# Nanobody design against a HicB-like antitoxin domain

The target is a HicB-like antitoxin of toxin-antitoxin system domain-containing protein from the Patescibacteria group.

Target sequence: MVISKPSQIKLSVSITKQGKRYVAYSPALDFVTSGRSETEARKRFAEGVLLFLEGLEEMGTTEEVLKSLGWERERKQWQPPKIVSHSSMSLRIPVAV

Starting nanobody, numbered sequentially along the chain: QVQLVETGGGLVQAGGSLRLSCAASGSIDSINQIGWFRQAPGKEREFVATIFLRKGGTYYADSVKGRFTISRDNGKNMVYLQMHSLKPEDTAIYYCAALVFYLRGGRPPHSYWGQGTQVTVSS

Predicted complex (target, then binder):
């Protein structure tokens, strides 16, 4: 991503604990990092997203990858997909007989 | 350092098929994605397809969707571009490129490029 002006984007991040690791996931980028604490996972997520986007620019794949993930270009800046809602659901899961 | 060698180019009749191979060597464990690009004479290089080696996601230019398939072998050092329903407009030098990407600091992402292989589609 070539940036001619400073810009900020907001990305949803989901952090789950998986064993000893805290796993940070970006739905907008289908991107995962982890750390040994929530704080480390958040830090690695921020660093990893920037490196991921920088890698797309270096490779020349930004447009095709981001479009396929639902991003849109507005005023020469890529914007993540709009979040319509964020919630959780209680579901009954079948149990073995 | 990563080295890439393309093979499989050649002359093919319109409507035909061709399979390109990209062999990666060197520091291949750090490769994040391998993609195919093409350049016809007098035109800018354009993206064709890419595959993310860690997650396995694949992405295609609109002009090749449904006709081209990118894939890799289990060893992660061979990437293929299967091309079907070839058109004269697909005539170009095809390059594979690898993106090296380090999550744990130090260096910015860097791309390595092969020498290219010619694909010529006759009408």

Every structure and every change in binding described here is a computed prediction, not a measurement.

## Design 1

Q: What happens when the nanobody's CDR3 takes the mutation Tyr102Ser?

A: The design ranks higher than the starting nanobody. Tyr102 only grazes target Leu51, and serine does the same, so the contacts do not explain the gain. Perhaps the loop is better off without a large ring that buries so little. Tyr102Ser joins the baseline, the best design so far, on which each new design is built and judged.

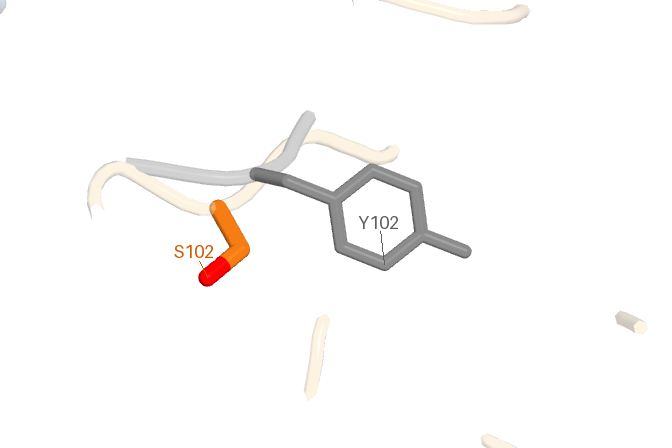
Tyr102Ser, with the old side chain gray and the new one orange; target residues, blue in these close-ups, are too distant to appear here. In every panel, a dashed line is a polar contact in that particular model; the text goes by what most predictions agree on, which may be fewer bonds.

## Design 2

Q: How does Tyr59Arg/Pro109Glu, spanning CDR2 and CDR3, compare with the baseline?

A: It ranks far lower, and the complex cannot be modelled with confidence. In the baseline, binder Tyr59 rests on target Val65 and Ser68, while binder Pro109 lies against target Leu51, Glu54 and Gly55. Both rings give way to flexible, charged side chains, and the new glutamate could be repelled by target Glu54. Either mutation might be responsible, and neither is kept.

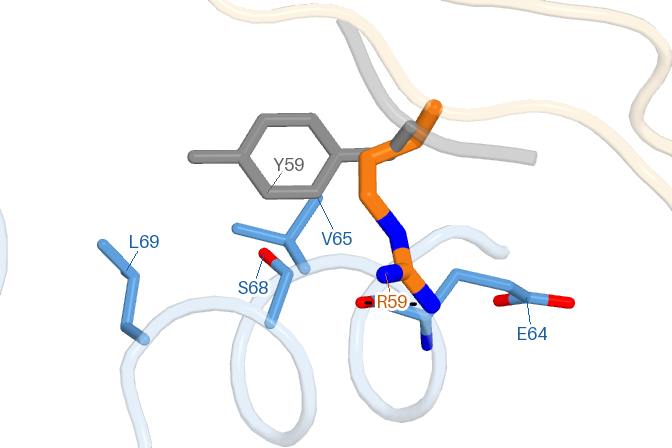
Tyr59Arg, with target Glu64, Val65, Ser68 and Leu69.

## Design 3

Q: What does Phe52Met do in CDR2?

A: The ranking is essentially unchanged. The binder's Phe52 sits against the target's own Phe52, Leu56 and Val65, a hydrophobic helical patch. Methionine keeps target Phe52 and Val65 but lets go of Leu56, while binder Phe101 gains contact with target Phe52. The loss and gain may cancel, and the baseline keeps its phenylalanine.

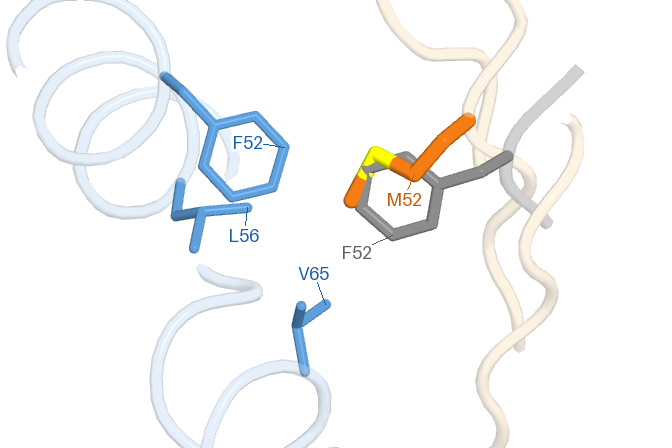
Phe52Met, with target Phe52, Leu56 and Val65.

## Design 4

Q: Where does Ala98Val/Leu99Pro, at the start of CDR3, place the design?

A: Far lower than the baseline, with no reliable binding pose. Binder Ala98 only brushes target Met59, but binder Leu99 covers target Gly55, Glu58 and Met59. Proline would shorten that hydrophobic reach and constrain the backbone, while valine adds bulk next door. Their effects cannot be separated, and both are dropped.

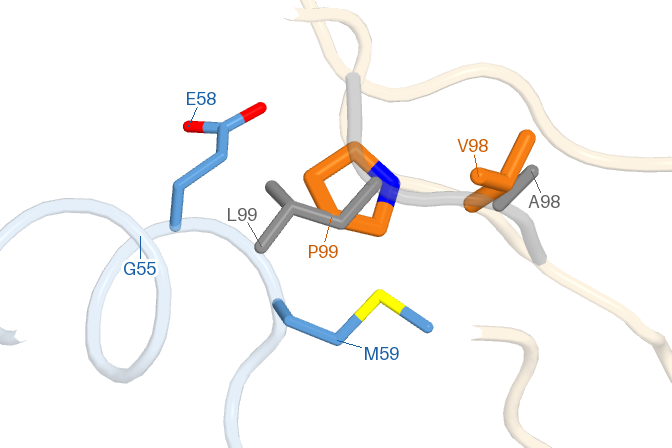
Ala98Val/Leu99Pro laid onto the earlier design's pose, with target Gly55, Glu58 and Met59.

## Design 5

Q: What about Tyr59Arg on its own?

A: This design ranks far lower, again without a trustworthy pose. The mutation is therefore enough to cause a fall like that of design 2, and Pro109Glu remains untested alone. The likely reason is that the tyrosine offers target Val65 and Ser68 a flat, largely nonpolar face that arginine cannot replace. Tyr59 stays.

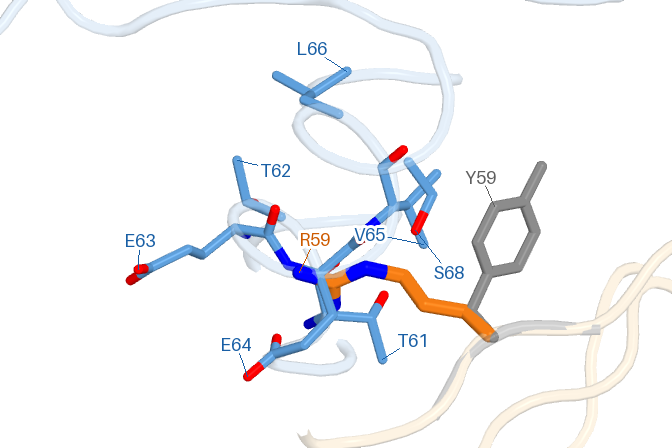
Tyr59Arg laid onto the earlier design's pose, with the target's Thr61 to Leu66 and Ser68.

## Design 6

Q: How does the nanobody fare with Gln33Arg/Lys55Arg, in CDR1 and CDR2?

A: It ranks far lower, and its placement on the target becomes uncertain. Binder Gln33 lies against target Met59, where a longer, charged side chain may be hard to accommodate. Binder Lys55 forms a salt bridge with target Asp30, which arginine could in principle preserve. Chemistry casts suspicion on position 33, but this pair cannot settle the matter. The baseline stands.

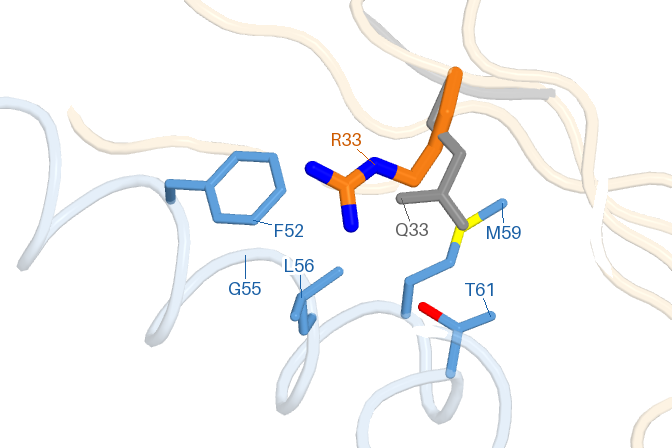
Gln33Arg laid onto the earlier design's pose, with target Phe52, Gly55, Leu56, Met59 and Thr61.

## Design 7

Q: What follows from Ser111Tyr, near the end of CDR3?

A: The ranking falls far lower, and no dependable pose emerges. Binder Ser111 nestles against target Glu58 and hydrogen-bonds to it, including through the backbone. Tyrosine also has a hydroxyl, but holds it much farther out on a bulky ring, which probably disrupts that close fit. Serine is retained.

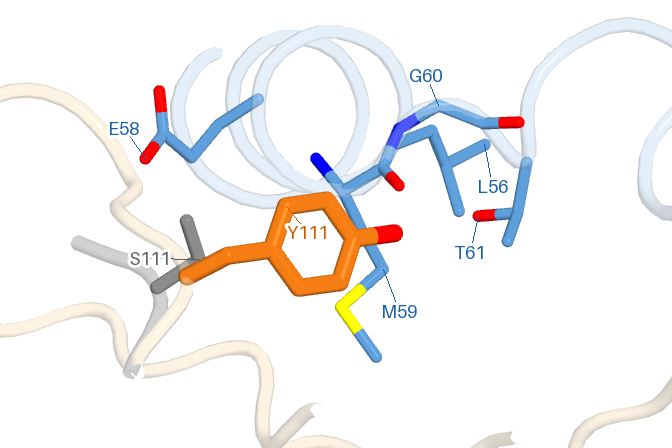
Ser111Tyr laid onto the earlier design's pose, with target Leu56, Glu58, Met59, Gly60 and Thr61.

## Design 8

Q: What is the effect of Gly35Arg/Arg54Ile, in CDR1 and CDR2?

A: Far lower is where this pair ranks, with the complex left uncertain. Binder Gly35 is just within reach of target Met59, and binder Arg54 has no consistent partner, so little direct contact is at stake. An arginine might crowd the space that glycine leaves open, though Arg54Ile could also contribute. Neither goes forward.

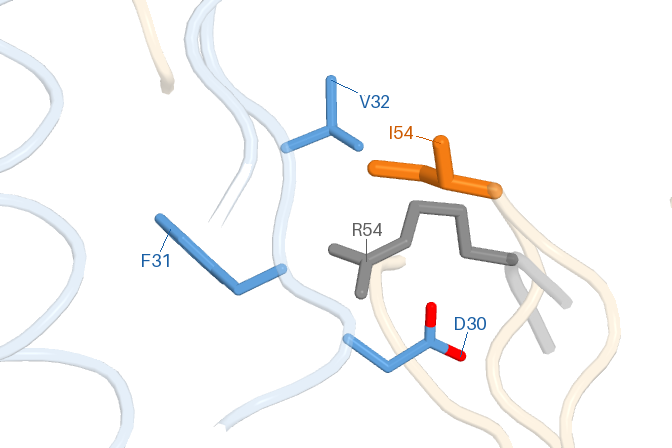
Arg54Ile, with target Asp30, Phe31 and Val32.

## Design 9

Q: How does Ile34Met/Lys55Arg, also in CDR1 and CDR2, compare?

A: It ranks higher. Binder position 34 only skims target Met59, before and after. Binder Arg55 keeps the salt bridge to target Asp30 and now also lies against Tyr25 and Val32 on the target's strands, as suits its broad, flat charged group. Elsewhere, binder Tyr59 picks up target Leu69.

The new contacts point toward Arg55, but neither mutation is isolated, so the credit belongs to the pair and both enter the baseline. Since arginine is tolerated here, Gln33Arg becomes the likelier culprit in design 6.

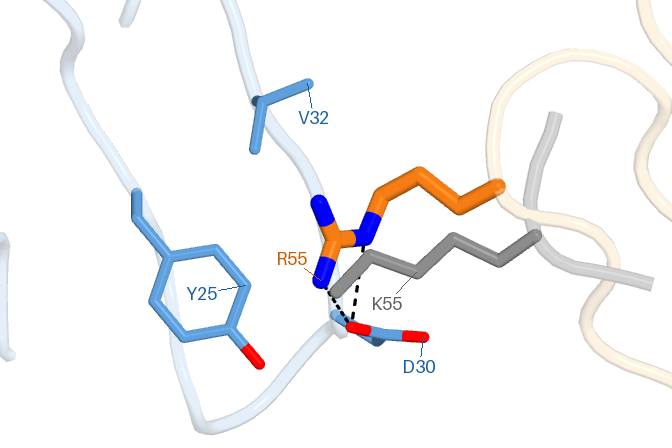
Lys55Arg, with target Tyr25, Asp30 and Val32.

## Design 10

Q: What does adding a hydroxyl through Phe52Tyr do in CDR2?

A: The design ranks far lower. Tyrosine still touches target Phe52 and Val65 but loses Leu56. Binder Gln33 also loses a hydrogen bond to target Thr61, binder Thr50 its contact with that threonine, and binder Pro109 its contact with target Glu58.

Methionine gave up Leu56 without penalty, so that loss alone is a poor explanation. More plausibly, a polar hydroxyl on a rigid ring fits this hydrophobic patch badly and shifts the surrounding interface. The mutation is discarded.

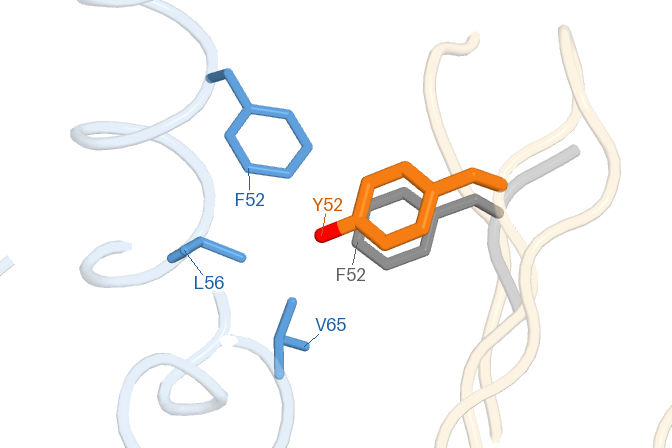
Phe52Tyr, with target Phe52, Leu56 and Val65.

## Design 11

Q: What comes of removing a CDR3 side chain with Arg104Gly?

A: The ranking moves higher. Binder Arg104 has no stable contact in the baseline, and in the starting model it sits near the like charge of target Arg44. Gly104 makes a backbone hydrogen bond to target Glu47, and binder Leu103 gains contact with target Arg44, although binder Pro109 loses target Glu58. Shedding the charge and adding flexibility probably lets the loop settle against the helix. Arg104Gly is carried forward.

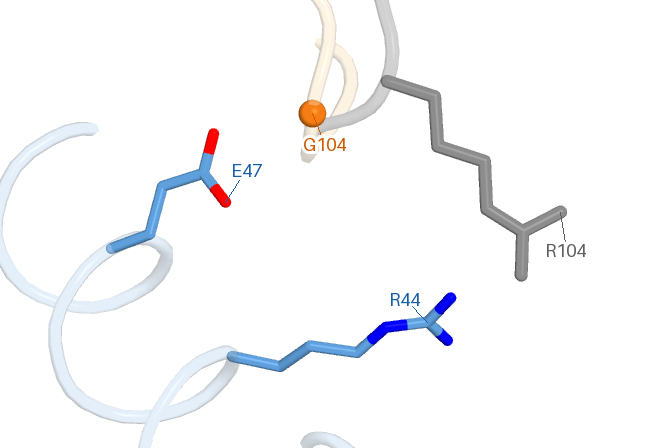
Arg104Gly, with target Arg44 and Glu47.

## Design 12

Q: And Leu103Pro, next door in CDR3?

A: This one ranks lower. Binder Leu103 leans on target Arg44 and Glu47, whereas proline finds no lasting partner. The Gly104 hydrogen bond to target Glu47 disappears, as do the contacts of binder Phe101 with target Phe52 and binder Pro109 with target Leu51. Proline's short reach and restricted backbone seem to unsettle the loop, and leucine stays.

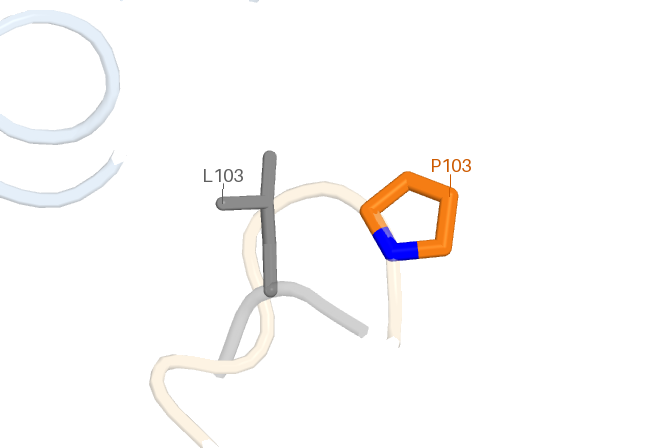
Leu103Pro, with the old binder laid onto the new pose and no target residue near enough to draw.

## Design 13

Q: How does Phe52Met fare on the present baseline?

A: This time it ranks higher. As before, methionine holds target Phe52 and Val65 and releases Leu56, but now binder Arg54 gains contact with target Phe31. A flexible, nonpolar side chain may let CDR2 sit better against the target's strand.

The baseline has acquired Ile34Met/Lys55Arg/Arg104Gly since design 3, so a mutation's value can evidently depend on the rest of the binder. Met52 is adopted.

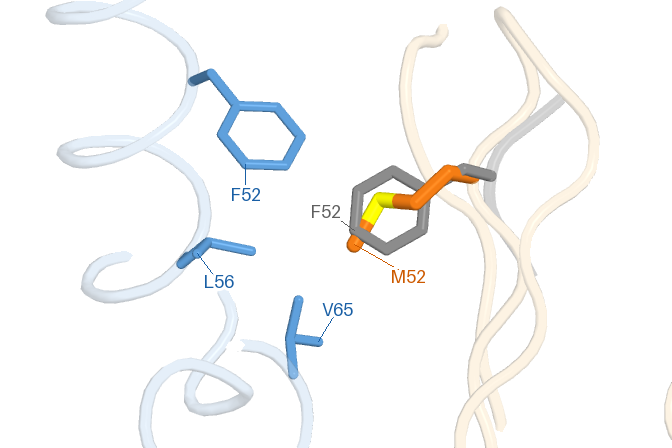
Phe52Met, with target Phe52, Leu56 and Val65.

## Design 14

Q: What does Ala98Ser do at the base of CDR3?

A: The design ranks about level with the baseline. Both side chains are small and make only glancing contact with target Met59, so the hydroxyl appears to add little. Alanine remains.

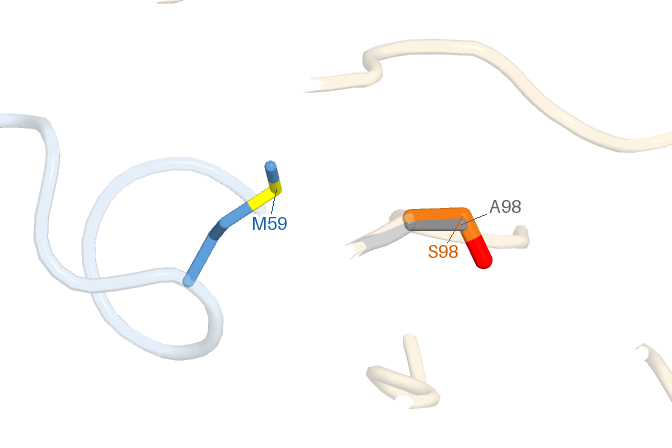
Ala98Ser, with target Met59.

## Design 15

Q: Where does Leu103Phe, in CDR3, leave the ranking?

A: Roughly where it was. Phenylalanine keeps target Arg44 and Glu47 and extends to Thr33, Gly48 and Leu51, while binder Phe101 gains target Phe31. The broader footprint brings no clear predicted gain in binding, for reasons the contacts do not reveal. Leu103 is kept.

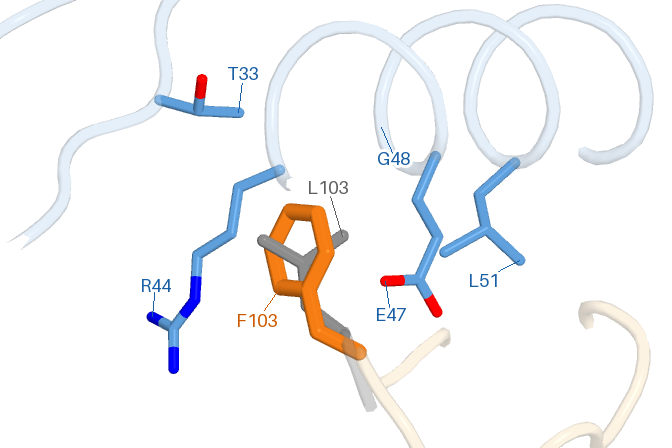
Leu103Phe, with target Thr33, Arg44, Glu47, Gly48 and Leu51.

## Design 16

Q: What does Leu103Pro do with Met52 in place?

A: Once more it ranks lower. Proline gives up target Arg44 and Glu47 and merely brushes Gly48 and Leu51. Binder Arg54 also loses its contact with target Phe31 and its hydrogen bond to the backbone of target Val32. With leucine and phenylalanine both tolerated, position 103 seems to need reach, backbone freedom or both. The baseline is unchanged.

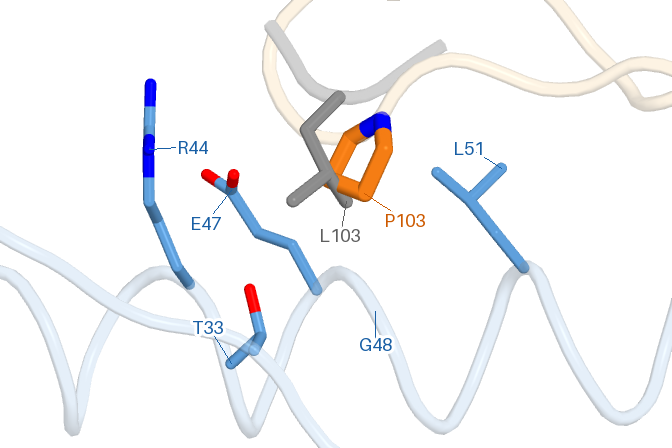
Leu103Pro, with target Thr33, Arg44, Glu47, Gly48 and Leu51.

## Design 17

Q: How does Ser102Leu, in CDR3, compare?

A: It ranks neither clearly higher nor lower. Like serine and tyrosine before it, leucine only grazes target Leu51, so its hydrophobic bulk apparently finds little to cover. Ser102 stays.

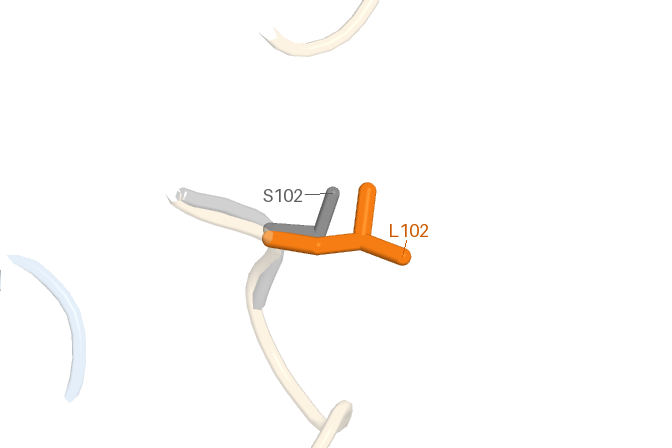
Ser102Leu, with no target residue close enough to be drawn.

## The overall best

Design 13 is the best, carrying Ile34Met/Phe52Met/Lys55Arg/Tyr102Ser/Arg104Gly. It ranks far higher than the starting nanobody, and its interface is predicted with confidence.

Final sequence: QVQLVETGGGLVQAGGSLRLSCAASGSIDSINQMGWFRQAPGKEREFVATIMLRRGGTYYADSVKGRFTISRDNGKNMVYLQMHSLKPEDTAIYYCAALVFSLGGGRPPHSYWGQGTQVTVSS

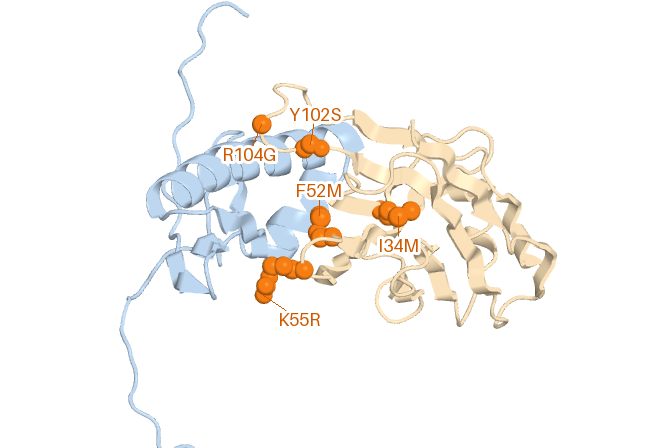
The whole final complex, with the target pale blue, the binder pale orange and the side chains that differ from the start as orange spheres.

## What this target wants

The predictions favor largely nonpolar cover for the target's helices. Binder Phe37 and Leu99 meet target Met59, binder Phe101 and Pro109 meet target Leu51, and binder Phe47 and Thr50 meet target Thr61. Binder position 52 suits methionine or phenylalanine against target Phe52 and Val65. Tyrosine is favored at 59, over target Val65, Ser68 and Leu69, and leucine or phenylalanine at 103, against target Arg44 and Glu47.

The modelled polar anchors are binder Gln33 to target Thr61, a small Ser111 to target Glu58, and the backbone of a flexible Gly104 to target Glu47. On the target's strands, binder Arg55 pairs with Asp30 and binder Arg54 bonds to the backbone of Val32. Binder positions 98 and 102 contribute little direct contact, and small residues suffice.

In the binder, the predictions argue against tyrosine at 52 or 111, arginine at 59 or 104, and proline at 103. Arginine at 33 or 35, proline at 99 and glutamate at 109 are also suspect, though each is tried only alongside another mutation.